An exposed aspartate, approached by a pair of antibody arginines, marks one edge of the site on our target, large ribosomal subunit protein uL6 from Methanomicrobiales. From there the site runs across threonine-rich strands to charged loops and a helix. The binder is an antibody Fv.

Target sequence: MGITRRVEIPPGVDVTLEESVLTVSGPKGTLTRSMRFPQIDVTLEDGELVVSTTSDKKRFLAMSGTLEALAKSMIQGVAEGYEYRMKVVYSHFPIQLKLQGNRLEINNFLGEKQPRIAKILEGVTVKLGNDEVVLTGIDREKVGNTAANIEHATRITKRDPRVFQDGIYITERA

Starting design: VH: EVTLKESGPALVKPTQTLTLTCTFSGFSRSTPPVFVGWIRQPPGKALEWLANIYRRDQKNYNPSLKNRLTISKDTSKNQVVLTMTNMDPVDTATYYCARTIGTFAAVWGQGTMVTVSS VL: DIQMTQSPSSLSASVGDRVTITCLASEDVPQNLAWYQQKPGKAPKLLIYAADHLKSGVPSRFSGSGSGTDYTLTISSLQPEDFATYYCQQMYTLSQTFGGGTKVEIK

The two are predicted to dock like this:
Amino acid sequence: MGITRRVEIPPGVDVTLEESVLTVSGPKGTLTRSMRFPQIDVTLEDGELVVSTTSDKKRFLAMSGTLEALAKSMIQGVAEGYEYRMKVVYSHFPIQLKLQGNRLEINNFLGEKQPRIAKILEGVTVKLGNDEVVLTGIDREKVGNTAANIEHATRITKRDPRVFQDGIYITERA
Amino acid sequence: EVTLKESGPALVKPTQTLTLTCTFSGFSRSTPPVFVGWIRQPPGKALEWLANIYRRDQKNYNPSLKNRLTISKDTSKNQVVLTMTNMDPVDTATYYCARTIGTFAAVWGQGTMVTVSS
Amino acid sequence: DIQMTQSPSSLSASVGDRVTITCLASEDVPQNLAWYQQKPGKAPKLLIYAADHLKSGVPSRFSGSGSGTDYTLTISSLQPEDFATYYCQQMYTLSQTFGGGTKVEIK
């Protein structure tokens, strides 16, 4: 009858829950998010965050899992951070990358004269290396979405993708 | 119930550093941790967030003003202090402190008007 | 930064009118939106947080709705004390941003 999910709060992470708004603080920074959802209770008990529902309906059982996963990702983010590694792949036209504020300019993609642009979401740090792009941040969703923006910006639409595999691809998630 | 009051100078000359103090009270032992933010409002214009301070001395600043702002707290005095360097006439505004829940301002101080002129 | 575009910038209305104010975010802020009321010479006052949750003591004629990037504040029957400026604010990121405000004036 319903479900209860528990999230352990590790040492070095402070958690505040007020008005269903979760605020977590740790060595890497602070995240905050509304945890409000109908039929789902979120409480703070004895060093654990508790997500529960008395409903047996799949929608609320699934959402309780989603909120549990969100809380875990926020805690891990402020404690350790997230890192995505991406590989720059080209055969003939070397891809040249330039950071411009909240944008990654992707020049010379397939010899194109107009740069391809990927938005870097707030809180995401980009480091450019030898044919590698490293994304870091405390917000898992923002890091992941920034990586997705970069992959999408190098989408090949006018050539055979089985022959032309140039692009920037996610290779590691941590 | 938590209450807040801003204090500081009403007049500042250009290039000077503004220091504002937010004093808060009305806590009980059951009161959740108090997070404090600063918001300003130029006359006749919209609200602009400046800074927040959280637990573990965690701070977040408006990116456009980050190099000019410092926020700190003195828990022994129930005070949060905002310092803003290199003041300019465009910084003339009412400055508010607020108790935030996460990022939204649940309780506001009365505000203090700061005029920047020579 | 997530930009908040609020409309209209001003409106004139009579007591008893239904008033609707919209707020558009430049990125999704799923249910992480607050609404404030500010009367002349006074500090802002929280009305609604989490898009649709009325703060305790706020009259039930105020309601919030919306999802994703599009949010609405509604006053079902305008009262004399509701003539004020209203602001939205995204509460999704620590880089808090406010809408430009909507001034509700007496017609």
């Amino acid at each position: 009858m319903g479900i209860t999910r528990r999230v352990e709060i590790p040492p070095g992470v402070d958690v505040t829950l007020e008005e269903s708004v979760l605020t977590v603080s740790g060595p890497k920074g602070t995240l905050t998010r509304s945890m409000r959802f109908p039929q789902i209770d979120v409480t703070l008990e004895d060093g654990e965050l508790v997500v529960s529902t008395t409903s047996d309906k799949k929608r609320f059982l699934a959402m309780s899992g989603t909120l549990e996963a969100l809380a875990k990702s926020m805690i891990q983010g402020v404690a350790e951070g997230y890192e995505y590694r991406m590989k720059v792949v080209y055969s003939h036209f070397p891809i040249q990358l330039k950071l411009q504020g909240n944008r990654l300019e992707i020049n010379n993609f397939l010899g194109e004269k107009q740069p391809r642009i990927a938005k870097i979401l707030e809180g995401v740090t980009v480091k450019l290396g030898n044919d590698e792009v490293v994304l870091t941040g405390i917000d898992r969703e923002k890091v992941g979405n920034t990586a997705a923006n970069i992959e999408h910006a190098t989408r090949i639409t006018k050539r055979d993708p089985r022959v032309f595999q140039d692009g920037i691809y996610i290779t590691e998630r941590a | 119930e938590v209450t807040l009051k801003e204090s500081g100078p009403a007049l500042v000359k250009p290039t000077q550093t503004l220091t504002l103090t937010c004093t808060f009270s009305g806590f009980s032992r059951s009161t959740p941790p108090v997070f404090v933010g600063w918001i300003r409002q130029p006359p006749g214009k919209a609200l602009e967030w400046l800074a927040n301070i959280y637990r573990r001395d965690q701070k977040n600043y408006n990116p456009s003003l980050k190099n000019r702002l410092t926020i700190s707290k003195d828990t022994s005095k129930n005070q949060v202090v905002l310092t803003m360097t290199n003041m300019d006439p465009v910084d003339t505004a009412t400055y508010y402190c607020a108790r935030t829940i996460g990022t939204f301002a649940a309780v506001w101080g009365q505000g203090t008007m700061v005029t920047v002129s020579s | 930064d997530i930009q908040m575009t609020q409309s209209p910038s001003s409106l004139s209305a009579s007591v008893g009118d239904r008033v609707t104010i919209t707020c558009l975010a430049s990125e999704d802020v799923p249910q992480n939106l607050a609404w404030y009321q500010q009367k002349p010479g006074k500090a802002p006052k929280l009305l609604i947080y989490a898009a649709d949750h009325l703060k305790s003591g706020v009259p039930s004629r105020f309601s919030g709705s919306g999802s994703g990037t599009d949010y609405t504040l509604t006053i079902s029957s305008l009262q004399p004390e509701d003539f004020a400026t209203y602001y939205c604010q995204q509460m999704y990121t620590l880089s808090q941003t406010f809408g430009g405000g909507t001034k509700v004036e007496i017609k």

Every structure and outcome here is computed, and nothing is measured. Residues are numbered sequentially along each chain, without an antibody numbering scheme, and binder residues are labelled heavy or light. Each trial mutates the incumbent, the best design so far, and is compared with it.

## Trial 1: light Y49E and T93Y

If I introduce light Y49E and T93Y, does binding go down?

Prediction: Yes, it drops sharply.

Light Y49, in the framework, lies against target E19 and hydrogen-bonds to it. Light T93, in CDR-L3, only grazes target E122 and K142. The variant cannot be placed reliably. A glutamate facing E19 may be repelled, or the new tyrosine may crowd its neighbours, but the effects cannot be separated.

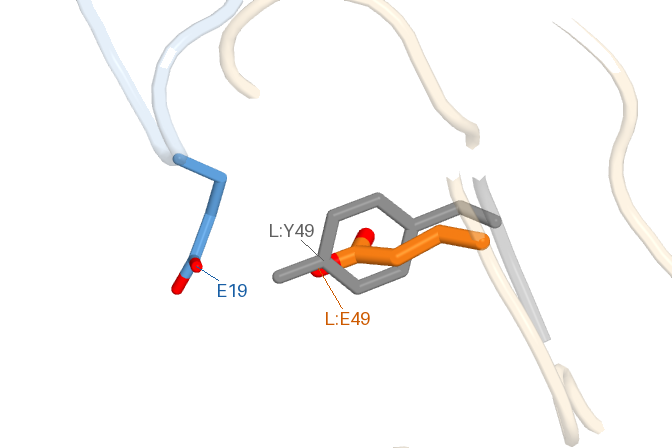
Light Y49E overlaid on the incumbent's pose near target E19, with the old side chain gray, the new one orange and target residues blue. These views use one predicted model apiece and draw its polar contacts as dashes; the text counts only contacts that most of the models share.

## Trial 2: heavy Q58F

Is the heavy Q58F variant worth pursuing for binding?

Prediction: No, as it stands it binds worse.

Heavy Q58, in CDR-H2, hydrogen-bonds to the backbone of target G26 and rests on G29. Phenylalanine cannot make that bond, which may explain the loss, although the ring's position is uncertain.

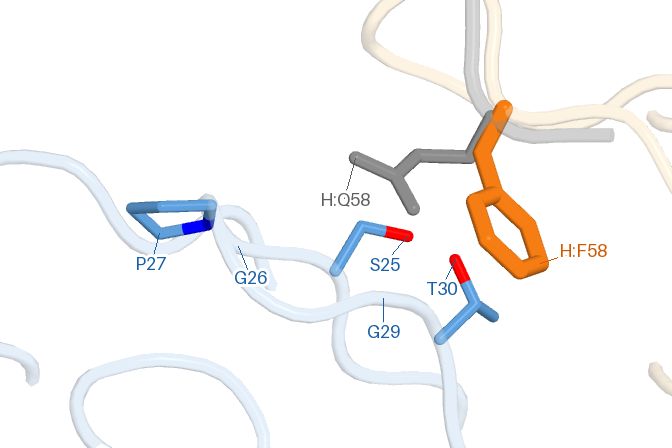
Heavy Q58F beside target S25, G26, P27, G29 and T30.

## Trial 3: heavy F104I and light N32T

Does combining heavy F104I with light N32T lose or gain affinity?

Prediction: It loses a great deal.

Heavy F104, in CDR-H3, brushes target V21, while light N32, in CDR-L1, hydrogen-bonds to the backbone of target S34. No dependable pose emerges. The shorter threonine might miss that backbone, but either mutation could be responsible.

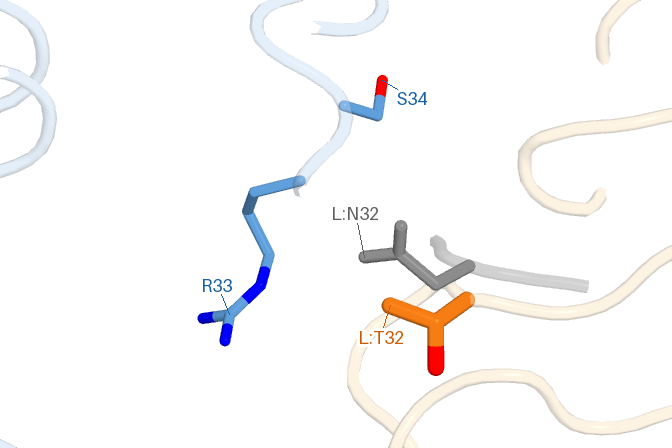
Light N32T overlaid on the incumbent's pose near target R33 and S34.

## Trial 4: heavy F35S

Which word fits binding after heavy F35S: stronger or weaker?

Prediction: Much weaker.

Heavy F35, in CDR-H1, covers target T16 and T23, whose methyl groups suit an aromatic partner. The variant's placement is unresolved, but serine is probably too small and polar to cover this patch.

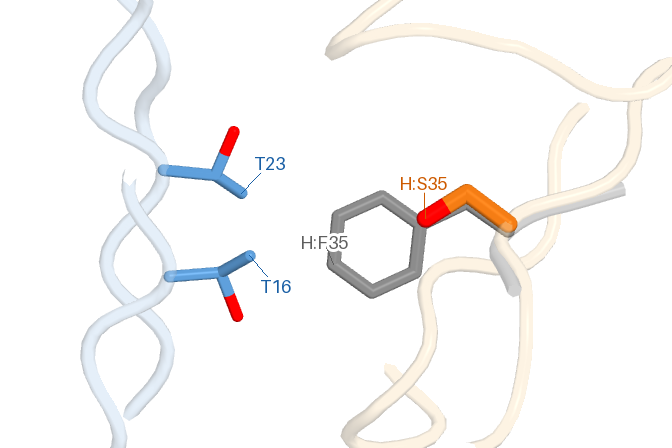
Heavy F35S overlaid on the incumbent's pose near target T16 and T23.

## Trial 5: heavy Q58F and light P30S

For binding, is heavy Q58F with light P30S an upgrade or a downgrade?

Prediction: A large upgrade, and both mutations enter the incumbent.

Heavy F58 trades the glutamine's contacts for packing against target S25. In CDR-L1, light P30 has no lasting contact, and its replacement just reaches target E141. Elsewhere, light D1 and I2 engage target E122, and the light S26 backbone bonds to target K119. Heavy Y54 leaves target T30, and salt bridges disappear between heavy R56 and target D14 and between light E27 and target K119.

Since heavy Q58F alone does worse, light P30S makes the difference in this background, perhaps by freeing the loop to settle differently. Its effect alone is untested.

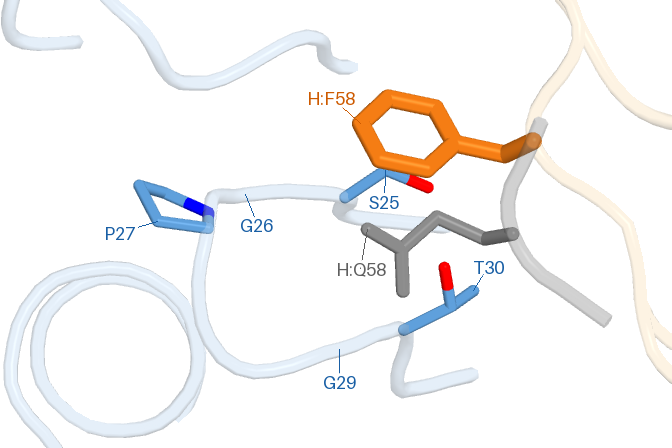
Heavy Q58F among target S25, G26, P27, G29 and T30.

## Trial 6: heavy G102E

How would heavy G102E change the interaction?

Prediction: It would weaken it severely.

Heavy G102, in CDR-H3, skims target V21, T23 and T32. With glutamate there, the complex has no trustworthy pose. The side chain probably lacks room, and it would bring negative charge near target E18 and E19.

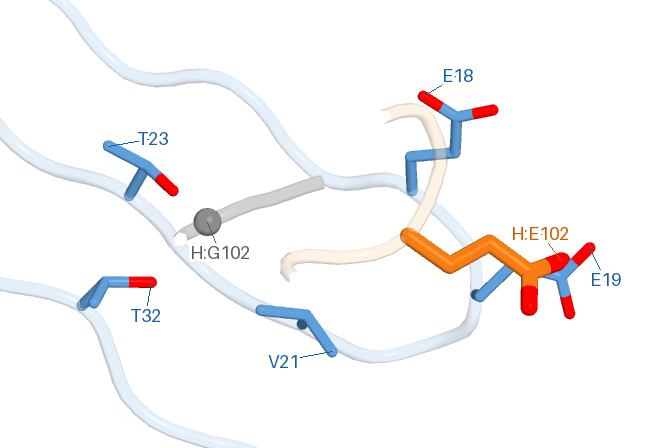
Heavy G102E overlaid on the incumbent's pose near target E18, E19, V21, T23 and T32.

## Trial 7: light N32K

If I introduce light N32K, does binding fall?

Prediction: Yes, steeply.

Light N32 now leans on target R33 while bonding to the S34 backbone. The lysine cannot be located with confidence, but its length and positive charge plausibly sit badly beside that arginine.

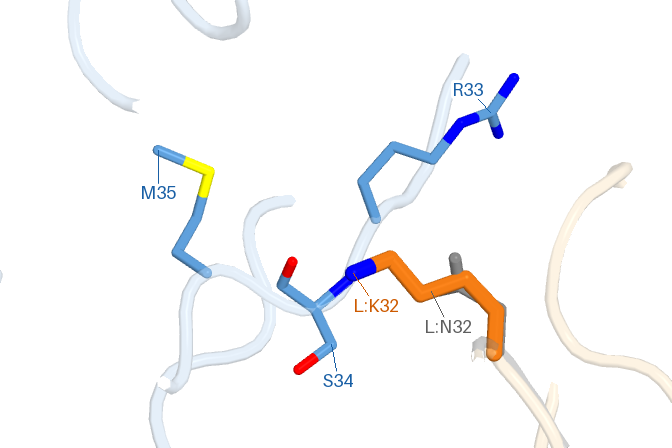
Light N32K overlaid on the incumbent's pose near target R33, S34 and M35.

## Trial 8: light Y92L

Is light Y92L worth pursuing?

Prediction: No, it binds far worse.

Light Y92, in CDR-L3, hydrogen-bonds to target R33 and D139 and packs against both, as well as K142. The variant's pose is uncertain. Leucine lacks the flat ring and hydroxyl that seem to suit these charged surroundings.

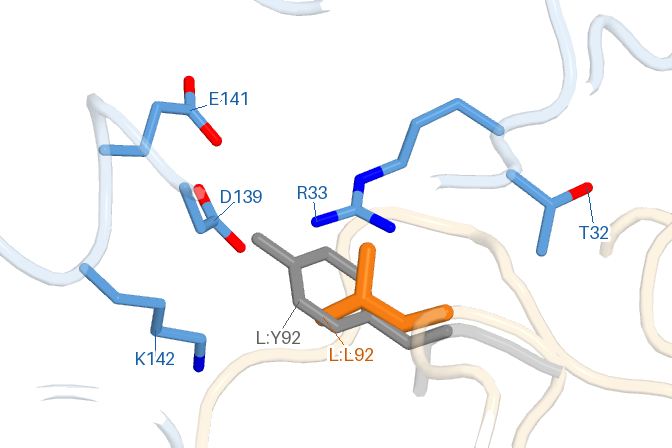
Light Y92L overlaid on the incumbent's pose near target R33, D139 and K142.

## Trial 9: light L94I

Does light L94I lose or gain affinity relative to the incumbent?

Prediction: Neither to any clear degree, so leucine stays.

Light L94, in CDR-L3, rests on target T30, whereas isoleucine only brushes T30 and I138. Heavy Y54 gains packing and heavy R56 regains its salt bridge, but light Y92 loses a hydrogen bond to target R33. These shifts may cancel.

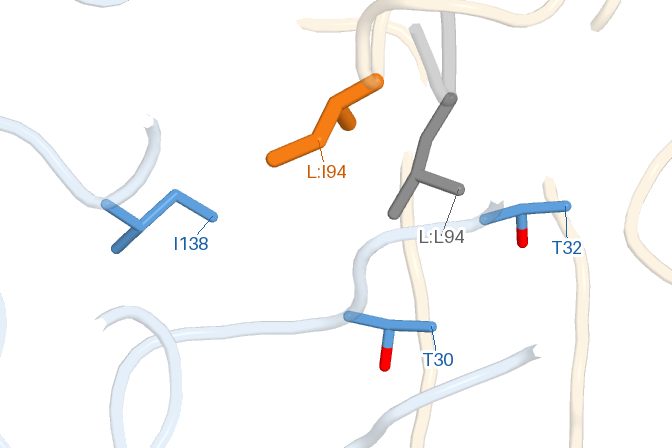
Light L94I beside target T30, T32 and I138.

## Trial 10: light L94Q

Pick the word for binding with light L94Q: stronger or weaker?

Prediction: Stronger, and the mutation is carried forward.

The side chain's packing moves from target T30 to I138. Heavy Y54 settles onto target T23 and T30, and heavy R55 bonds to the target V15 backbone. A close approach of like charges, light E27 and target E122, disappears, although light N32 also loses its backbone bond to target S34. The benefit may come from this wider adjustment.

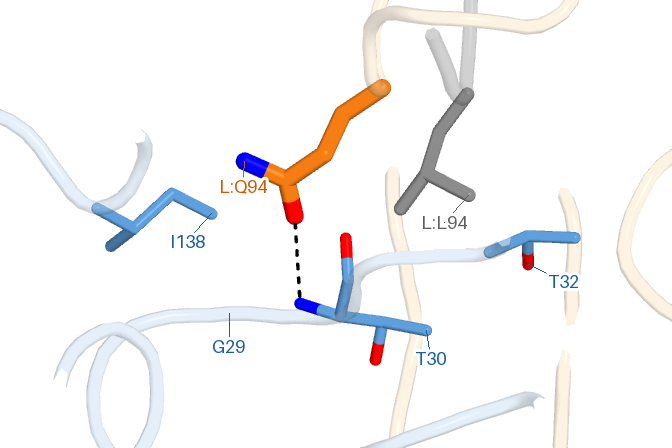
Light L94Q beside target G29, T30, T32 and I138.

## Trial 11: heavy F58I and T100L

Is heavy F58I with T100L an upgrade or a downgrade?

Prediction: A large downgrade.

Heavy F58 now spans target D14, S25 and G26, and isoleucine keeps only S25 and G26. Heavy position 100, in CDR-H3, makes no persistent contact before or after. Heavy F35 leaves target T23, heavy R55 loses its bond to target V15, and heavy R56 loses its salt bridge. The ring may support this edge, or the leucine may disturb CDR-H3; neither mutation is tested alone.

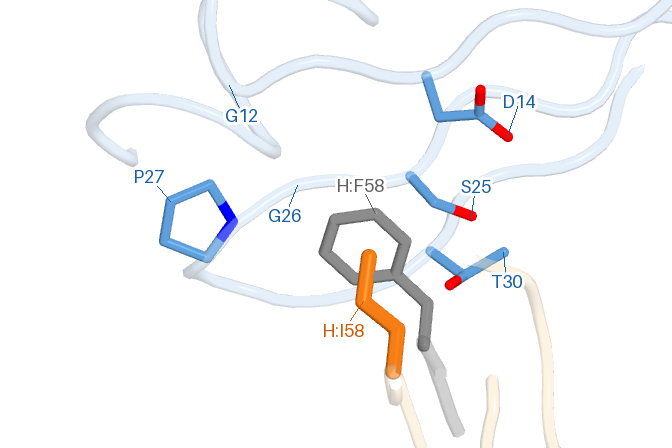
Heavy F58I beside target D14, S25 and G26.

## Trial 12: light M91S

How would light M91S change the interaction?

Prediction: It would strengthen it, and the variant becomes the incumbent.

Light M91, in CDR-L3, makes only glancing contact with target T32, and serine has no stable partner on the target. The contacts do not explain the gain.

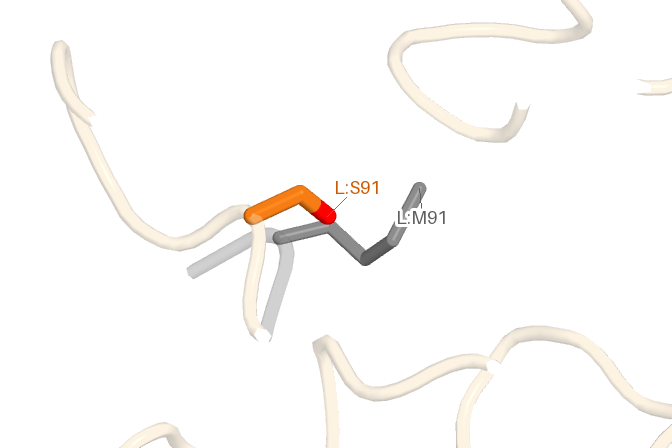
Light M91S, with no target residue close enough to draw.

## Trial 13: heavy F58W

If I introduce heavy F58W, does binding go down?

Prediction: No, it holds about steady, and phenylalanine stays.

Tryptophan keeps the packing on target D14, S25 and G26, extends to P27 and hydrogen-bonds to D14. Heavy P33 and T103 gain contacts, but heavy Y54, R55 and R56 lose some packing, and light E27 again nears target E122. The larger ring appears to redistribute contacts without net benefit.

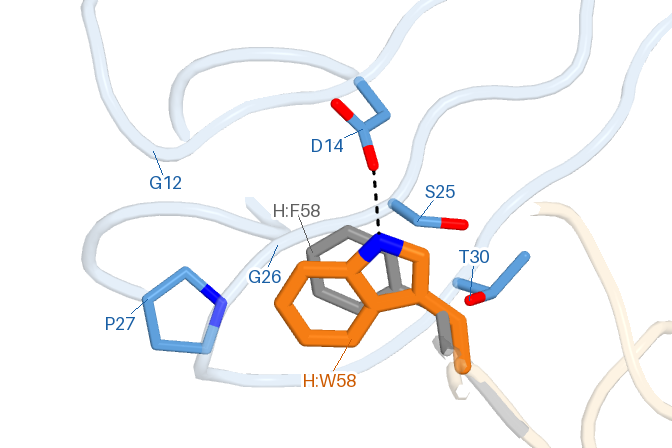
Heavy F58W beside target D14, S25, G26 and P27.

## Trial 14: light D28S

Is light D28S worth pursuing for binding?

Prediction: No, it binds much worse.

Light D28, in CDR-L1, hydrogen-bonds through its backbone to target K142. Serine could keep such a bond, yet the variant finds no reliable pose. Aspartate may help by shaping the loop or attracting the lysine.

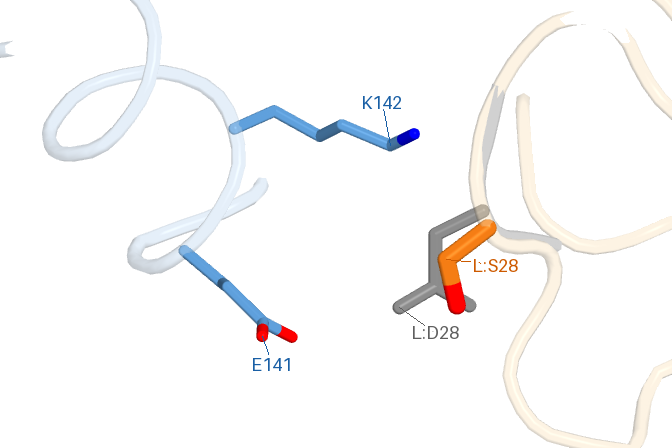
Light D28S overlaid on the incumbent's pose near target E141 and K142.

## Trial 15: light Q94M

Does light Q94M lose or gain affinity?

Prediction: Neither; it is about equal, and glutamine stays.

Light Q94 packs against target I138, which methionine touches only lightly. Both side chains are long and unbranched, so shape may matter more here than the amide.

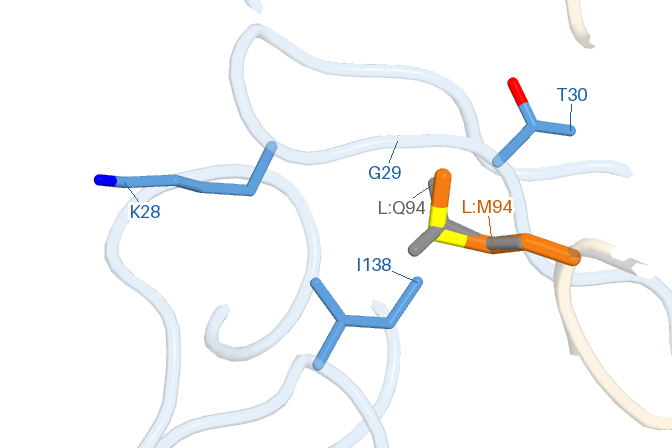
Light Q94M beside target K28, G29, T30 and I138.

## What the target wants

The best design comes from trial 12 and carries heavy Q58F with light P30S, M91S and L94Q. It is predicted to bind far better than the start, with a confidently modelled interface.

Final design: VH: EVTLKESGPALVKPTQTLTLTCTFSGFSRSTPPVFVGWIRQPPGKALEWLANIYRRDFKNYNPSLKNRLTISKDTSKNQVVLTMTNMDPVDTATYYCARTIGTFAAVWGQGTMVTVSS VL: DIQMTQSPSSLSASVGDRVTITCLASEDVSQNLAWYQQKPGKAPKLLIYAADHLKSGVPSRFSGSGSGTDYTLTISSLQPEDFATYYCQQSYTQSQTFGGGTKVEIK

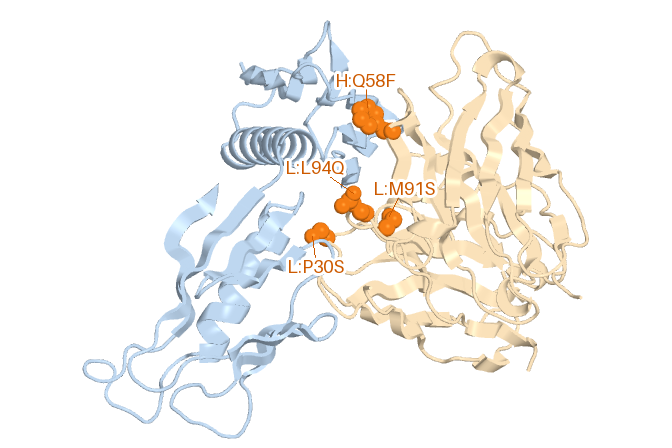
The final complex, with the target pale blue, the binder pale orange and side chains that differ from the start as orange spheres.

On the heavy chain, the predictions favor aromatic cover for the target's strands: phenylalanine at 35 over target T16 and T23, and phenylalanine or tryptophan at 58, provided light S30 accompanies it. In the model, heavy R55 and R56 pair with target D14, and heavy R99 with target E18, though no trial mutates these arginines.

On the light chain, they favor tyrosine at 92 against target D139 and K142, aspartate at 28, asparagine at 32, a small serine at 91, and glutamine or methionine at 94 near target I138.

They argue against shrinking heavy F35, replacing heavy G102 with a bulky acid, or placing lysine beside target R33. Light Y49 and T93 and heavy T100 and F104 also look best retained, though that evidence comes only from paired mutations.